Designing a minibinder against a DUF1795 domain-containing protein

The target is a DUF1795 domain-containing protein from Xanthomonadaceae, possibly a single domain of it. Its binding site spans several strands, a helix and nearby loops, and mixes hydrophobic, polar and charged side chains.

Target sequence: MFTMNEGSLAIPASWKDETINLLTTVRGGGSGLSFTISRDSLPWGMGFDSFARKEIDAIASSLKEYEQLAREPMQVDGEDAVLSEFRWSSAQGPIHQCMVLTARGQRALIFTASMQGLLSAEQKQQVLELIGTFRFKQEQAQAEAE

Starting binder, 80 residues: GVSFNVRYDPDDPASVVRAIHYLANRQIRDVLKDPDAFLAAFPERNFPLVREVMREYLSDGAFARFSRAVDEFAERRRRQ

Here is the predicted structure of the unmutated complex.
């Protein structure tokens, strides 16, 4: 069963849910702050630290005028996480991103706040507080089932 | 697999450019990670413009890899 806010569908168990969440502060067509949640899987045998380092380094080598602003360990719902804050250049001006990677088991989550222009210290703090409210789904709901 | 959702007019070059920019600014990791999924958002006739816009974002090495992905995606489509 696939469940969304508006309802549910009887999707076969063999299908994979690859949902991406995108939230924006609506200010007219793509300016302002956006917030994305992406999903990934850690390759078998790869620890989170290696996964995070590989992902951050791949972005850094791929973008013109990439500038690292922060790269710091943190926690998301008690799981290890890494903050990568950076800027890079687009044809329409600089892009500023705060990206937090975390994982539970082999499921990775990537939280990205994006701003065309600059994120203020207050906006960065608000983004990190928002990410800090994230809670992984409880797995104990089956404790009383047969 | 990631999905890319954007509304645009594929027959209007300015609309196509805005769609590329919209996706790249919000999902750049996803674009780099799965270029085939990104390219699937565009008809083949727009691939020259997609390549042109992405050239302005990517380092020389990343652009070479992306450009090869465009060629390979288009070739796979033609064989089907």
């Amino acid at each position: 069963m696939f469940t969304m806010n508006e309802g549910s569908l009887a999707i076969p168990a063999s299908w994979k849910d690859e949902t991406i969440n995108l939230l924006t502060t609506v200010r007219g067509g793509g300016s302002g702050l956006s917030f994305t949640i992406s999903r990934d899987s850690l390759p078998w045998g790869m620890g989170f630290d290696s996964f995070a380092r590989k992902e951050i380094d791949a972005i850094a080598s791929s973008l013109k005028e990439y500038e690292q602003l922060a790269r710091e360990p943190m926690q998301v719902d008690g799981e290890d996480a890494v903050l990568s804050e950076f800027r890079w250049s687009s044809a329409q001006g600089p892009i500023h991103q705060c990206m937090v990677l975390t994982a539970r088991g082999q499921r990775a989550l990537i939280f990205t706040a994006s701003m065309q222009g600059l994120l203020s210290a207050e906006q960065k703090q608000q983004v990190l507080e928002l990410i800090g409210t994230f809670r992984f789904k409880q797995e104990q709901a089956q404790a009383e089932a047969e | 697999g990631v999905s890319f959702n954007v509304r645009y007019d594929p027959d209007d070059p300015a609309s196509v450019v805005r769609a590329i920019h919209y996706l790249a600014n919000r999902q750049i990791r996803d674009v780099l990670k799965d270029p085939d999924a990104f390219l699937a958002a565009f008809p083949e006739r727009n691939f020259p413009l997609v390549r042109e816009v992405m050239r302005e974002y990517l380092s020389d090495g990343a652009f070479a890899r992306f450009s090869r992905a465009v060629d390979e995606f288009a070739e796979r489509r033609r064989r089907q």

All structures and binding outcomes here are computed predictions, and none is measured in an experiment. Mutations are always in the binder, and each variant is compared with the baseline, the best design so far.

1. The first variant combines H to L at position 21 with I to Y at position 28. Binder H21, in helix 1, rests against target Q92, and binder I28, in helix 2, against target L63 and W88. Does the binder bind better with these mutations? No, it is predicted to bind far worse. No reliable pose emerges. The tyrosine may crowd the hydrophobic patch, but either mutation could be responsible.

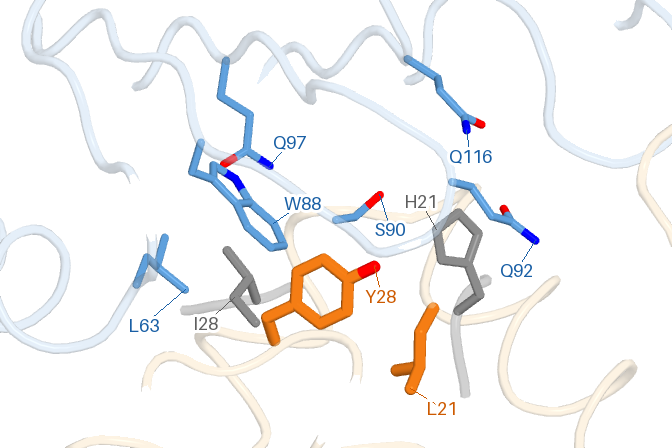
H to L at position 21 and I to Y at position 28 are laid onto the earlier pose, with old side chains gray, new ones orange and target residues, including L63, W88 and Q92, blue. Here and below, any dashes link polar atoms that lie close in one sampled model; the discussion ignores those that don't recur across predictions.

2. Now H to L at position 21 is made alone, beside target Q92. Would this variant be preferred over the baseline? No, the baseline is predicted to bind far better. Leucine alone leaves the binder's placement uncertain, perhaps because a hydrophobic side chain suits this polar spot poorly. The effect of tyrosine at position 28 therefore remains unknown.

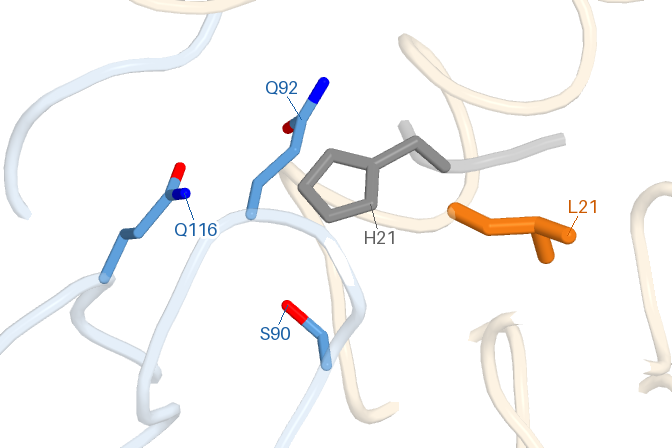
H to L at position 21 is laid onto the earlier pose near target S90, Q92 and Q116.

3. This variant pairs N to D at position 25 with R to Y at position 29. Binder N25 contacts target I95 and Q97, while binder R29 forms salt bridges with target D40 and E55 and lies against I59, M99 and I110. Is binding preserved? Yes, predicted binding is essentially preserved, and the baseline stays. The aspartate adds a hydrogen bond to target S90. The tyrosine keeps the hydrophobic contacts and hydrogen bonds to target D40, so the new bonds may offset the lost salt bridges.

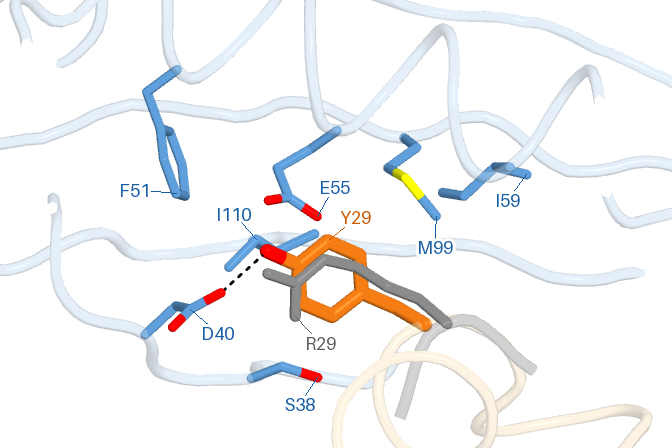
R to Y at position 29 is shown among target D40, E55, I59, M99 and I110.

4. Here R to Y at position 29 comes with L to E at position 58. The arginine pairs with target D40 and E55, while the loop leucine only grazes target S62, L63 and K64. Does this compromise binding? Yes, predicted binding suffers. The pose is too uncertain to show why. The glutamate may be harmful, or the tyrosine may need aspartate at position 25.

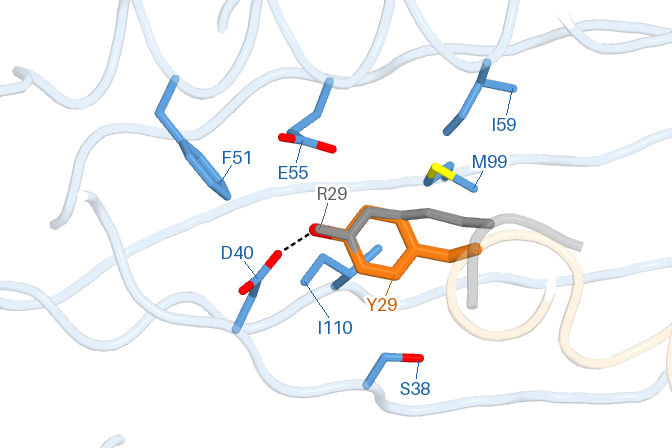
R to Y at position 29 is shown with target S38, D40, F51, E55 and I59.

5. Next come L to A at position 32 and R to L at position 65. Binder L32 leans on target S62, which binder R65, in helix 5, scarcely reaches. What verdict would you give? Strongly unfavourable; predicted binding falls sharply, with no dependable pose. Losing the leucine's packing is a plausible cause, though neither mutation is tested alone.

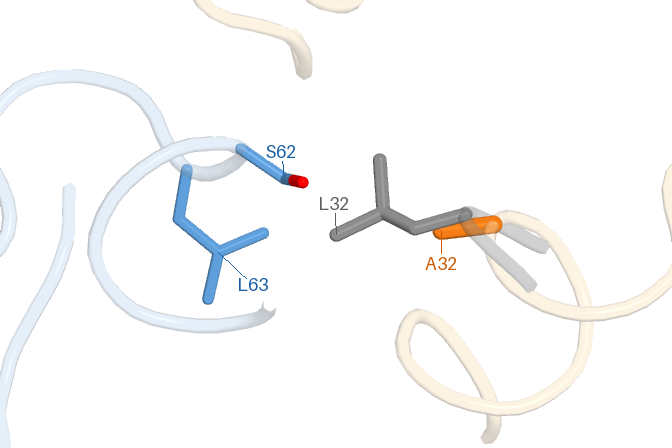
L to A at position 32 is shown beside target S62 and L63.

6. S to D at position 59 changes a loop serine that hydrogen bonds to the backbone of target S61 and pairs backbones with target S62. Does the binder bind better with aspartate? No, it is predicted to bind worse. Its placement becomes uncertain. A serine hydroxyl can donate a hydrogen bond and a carboxylate cannot, which may explain the loss.

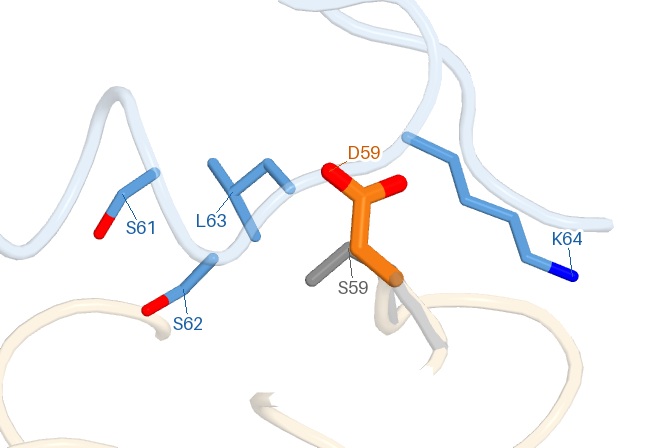
S to D at position 59 is shown near target S61, S62, L63 and K64.

7. R to L at position 26 replaces a helix 1 arginine that touches and hydrogen bonds to target S34. Would this variant be preferred? No; neither is predicted to bind better, so the arginine stays. Leucine settles against target L22 and T36, apparently trading a polar contact for packing of similar value.

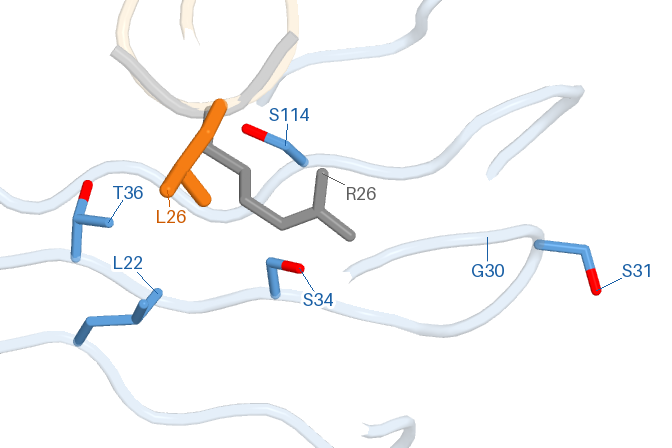
R to L at position 26 is shown with target L22, S34 and T36.

8. H to F at position 21 and R to Q at position 26 alter the residues touching target Q92 and S34, respectively. Is binding preserved? No, predicted binding is greatly reduced, and no trustworthy pose remains. Phenylalanine may share leucine's hydrophobic mismatch at position 21, although the glutamine could contribute.

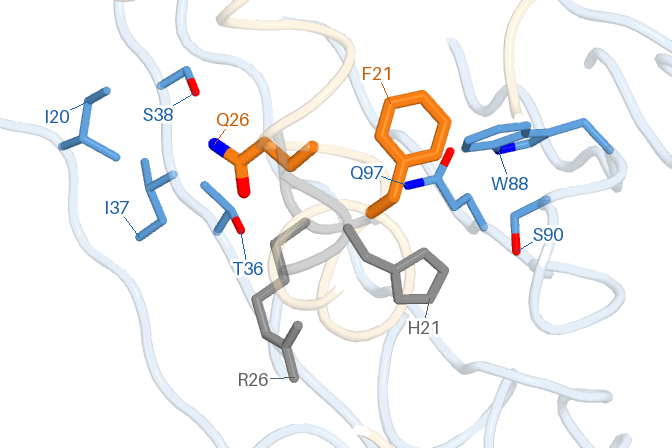
H to F at position 21 and R to Q at position 26 are laid onto the earlier pose near target I20, T36, W88 and S90.

9. G to K at position 1 accompanies K to N at position 33. The glycine's backbone hydrogen bonds to target E18, and the helix 2 lysine forms salt bridges with target D40 and E55. Does this compromise binding? Yes, modelled binding weakens. The pose is unreliable, but a neutral asparagine cannot replace salt bridges. That is a likely cost, with the effect of position 1 unresolved.

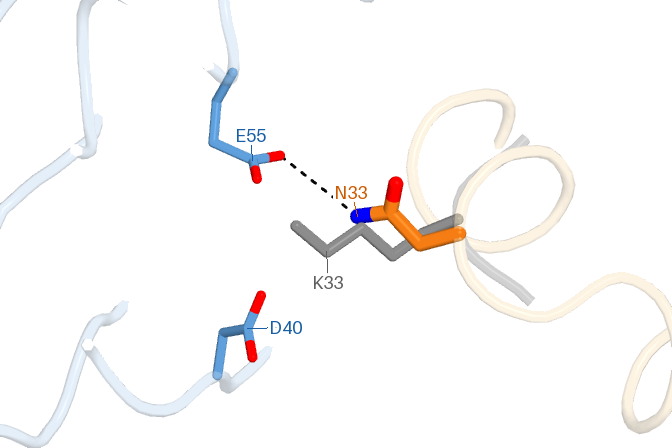
K to N at position 33 is shown beside target D40 and E55.

10. K to Y at position 33 changes only that lysine, the partner of target D40 and E55. What is your verdict? Unfavourable; predicted binding drops steeply. The binder cannot be placed with confidence. Together with the asparagine variant, this suggests that the acidic pair favours a positive charge here.

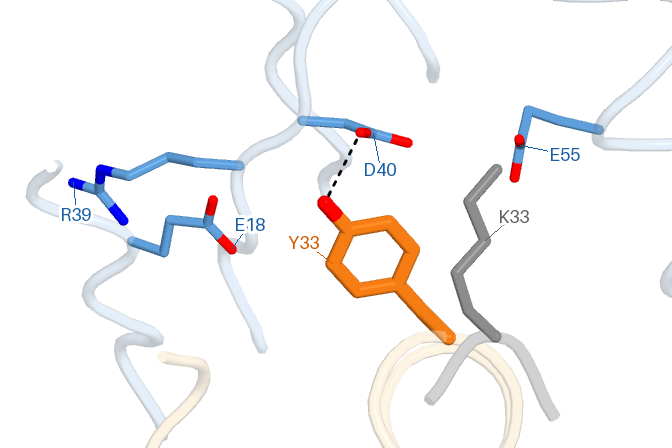
K to Y at position 33 is shown with target E18, R39, D40 and E55.

11. H to N at position 21 puts an amide in place of the ring resting on target Q92. Does the binder bind better with it? Yes, it is predicted to bind far better, and this becomes the baseline. The asparagine only brushes target A91 and Q92, while binder Y57 gains a hydrogen bond to the backbone of target A91. These contacts hardly explain so large a gain. A small polar residue may accommodate the target loop better than histidine, leucine or phenylalanine.

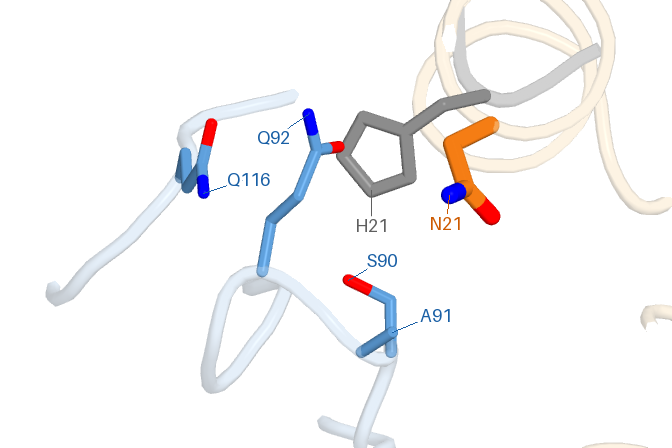
H to N at position 21 is shown near target S90, A91, Q92 and Q116.

12. This variant joins D to Y at position 34 with Y to F at position 57. The loop aspartate has no steady target contact. Binder Y57, in helix 4, lies against target W88, S90 and A91 and bonds to the backbones of A91 and K64. Would the variant be preferred? Yes, it is predicted to bind better, and both mutations carry forward. Binder Y34 hydrogen bonds to target E18, while F57 gives up the bond to target A91 and nestles against target L63 and W88. Either the added bond or the more hydrophobic fit could account for the gain.

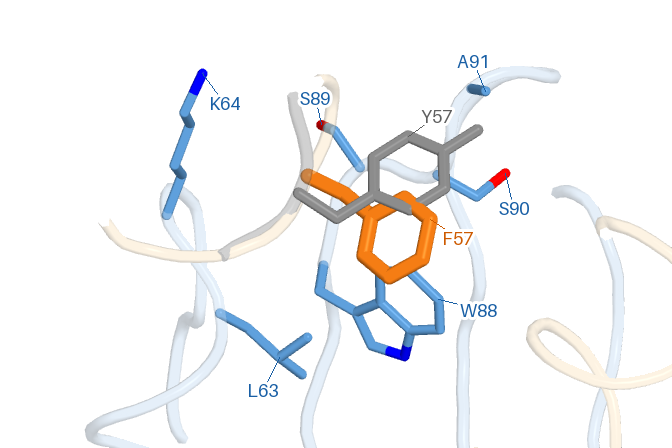
Y to F at position 57 is shown with target L63, K64, W88 and A91.

13. L to M at position 32, beside target S62, comes with F to Y at position 57, against target L63 and W88. Is binding preserved? No, predicted binding is reduced. Methionine still touches target S62, while tyrosine regains the bond to target A91 and leaves L63. This hints that the hydrophobic contact is worth more, though methionine may share the blame.

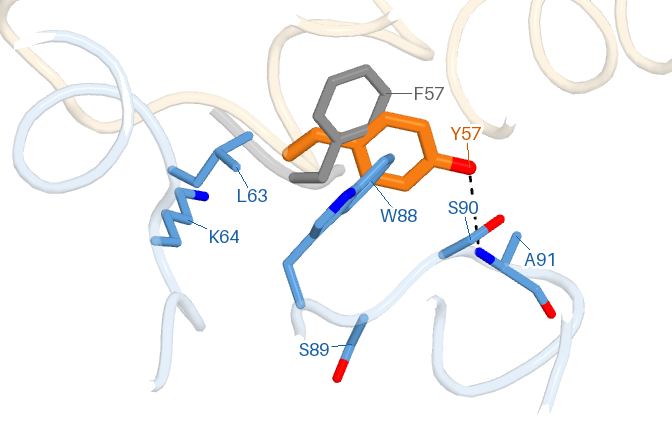
F to Y at position 57 is shown with target L63, W88, S90 and A91.

14. N to R at position 25 replaces an asparagine that now hydrogen bonds to target S90 and Q92, besides contacting I95 and Q97. Does this compromise binding? Yes, computed binding is weaker. Arginine keeps the contacts with target I95 and Q97 and reaches Q116, but loses the bonds to S90 and Q92. A short polar side chain, as with the earlier aspartate, probably fits this loop better.

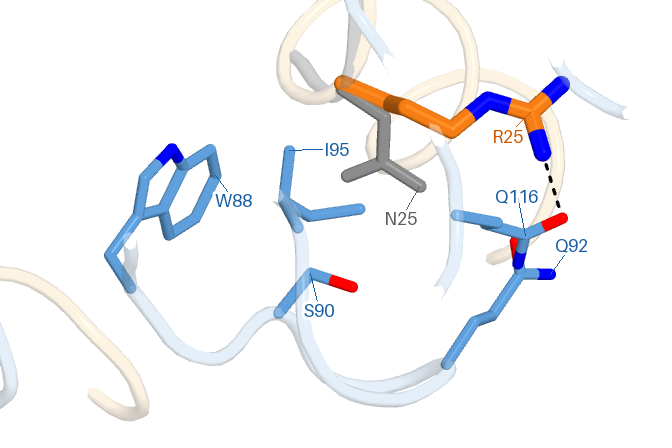
N to R at position 25 is shown among target S90, Q92, I95 and Q116.

15. V to A at position 2 is paired with E to Y at position 56. The valine now only skims target E18 and I20, and the helix 4 glutamate rests on target A91. What verdict would you give? Favourable; predicted binding goes up, and both mutations join the baseline. Binder A2 and S3 hydrogen bond with target E18, while the tyrosine covers target S90 and A91 and bonds through its backbone to K64. Better anchoring at either spot may be responsible.

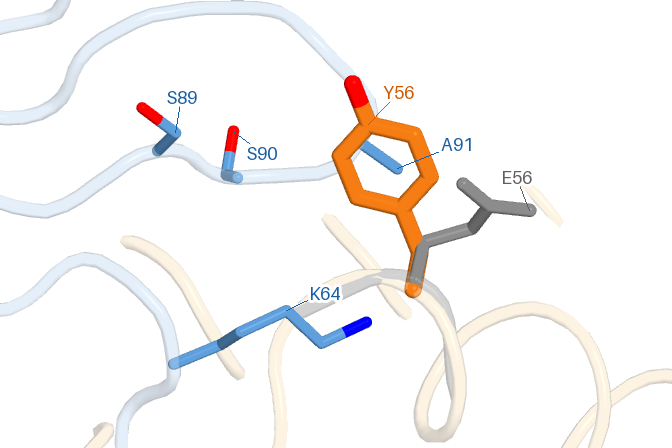
E to Y at position 56 is shown near target K64, S89, S90 and A91.

16. R to S at position 26 and F to Q at position 57 replace an arginine bonded to target S34 and T36 and a ring seated on target L63 and W88. Does the binder bind better? No, it is predicted to bind far worse. Serine makes only glancing contacts, and glutamine, like tyrosine, bonds to target A91 and misses L63. Lost packing at both positions may add up.

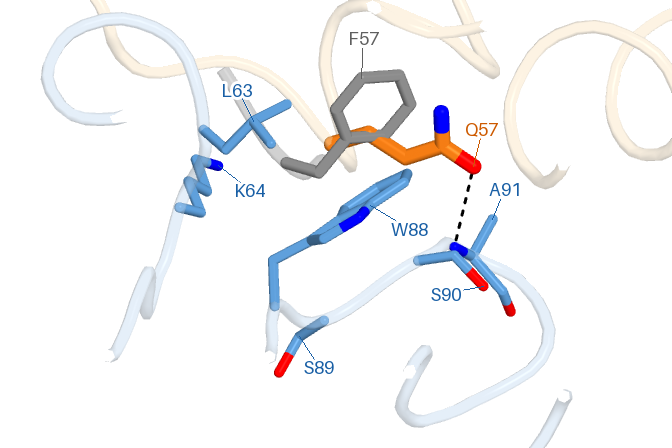
F to Q at position 57 is shown with target L63, W88, S90 and A91.

17. F to Y at position 57 now accompanies S to A at position 59. The phenylalanine contacts target L63, K64 and W88, and the serine bonds to target S61 and S62. Would this variant be preferred? No, the baseline is predicted to bind better. Tyrosine again trades target L63 for S90 and A91, and alanine keeps only the backbone bond to target S62. Both changes may contribute.

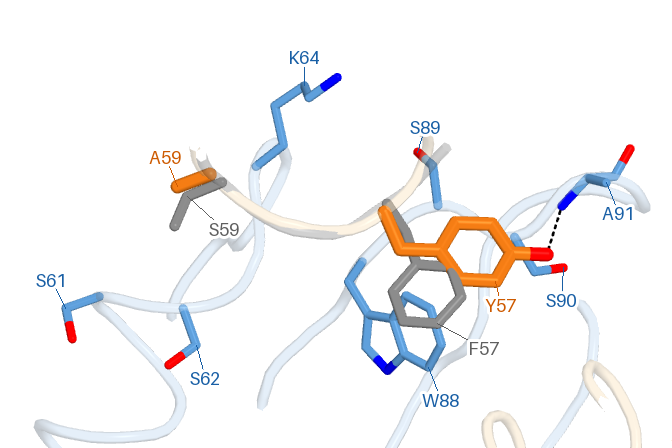
F to Y at position 57 and S to A at position 59 are shown near target S61, S62, W88 and A91.

The best design is variant 15, which is predicted to bind far better than the start. It carries V to A at position 2, H to N at position 21, D to Y at position 34, E to Y at position 56 and Y to F at position 57.

Final sequence: GASFNVRYDPDDPASVVRAINYLANRQIRDVLKYPDAFLAAFPERNFPLVREVMRYFLSDGAFARFSRAVDEFAERRRRQ

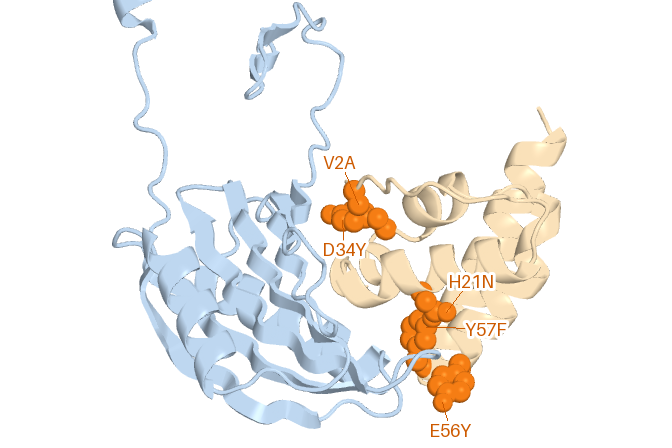
The final complex is shown with the target pale blue, the binder pale orange and the side chains that differ from the start as orange spheres.

The predictions favour a binder that meets target D40 and E55 with positive charge, supplied by binder K33 and R29. Position 29 tolerates tyrosine in one pairing, with aspartate at position 25. The hydrophobic patch of target I59, L63 and W88 is covered by binder I28, L32 and F57. Phenylalanine appears preferable to tyrosine or glutamine at position 57, though it is never tested alone.

Beside the target loop from S90 to Q92, the predictions favour short polar side chains at binder positions 21 and 25, with asparagine at 21 the clearest single gain. Serine at position 59 suits the backbone of target S61, and position 26 accepts arginine or leucine. Binder Y34, which finally bonds to target D40, and binder A2 and Y56 add contacts, but each arrives with another mutation.

The changes to avoid are leucine at position 21, arginine at 25, tyrosine at 33 and aspartate at 59, each predicted to weaken binding on its own. Paired mutations also cast doubt on phenylalanine at position 21 and on very small side chains at 26 and 32.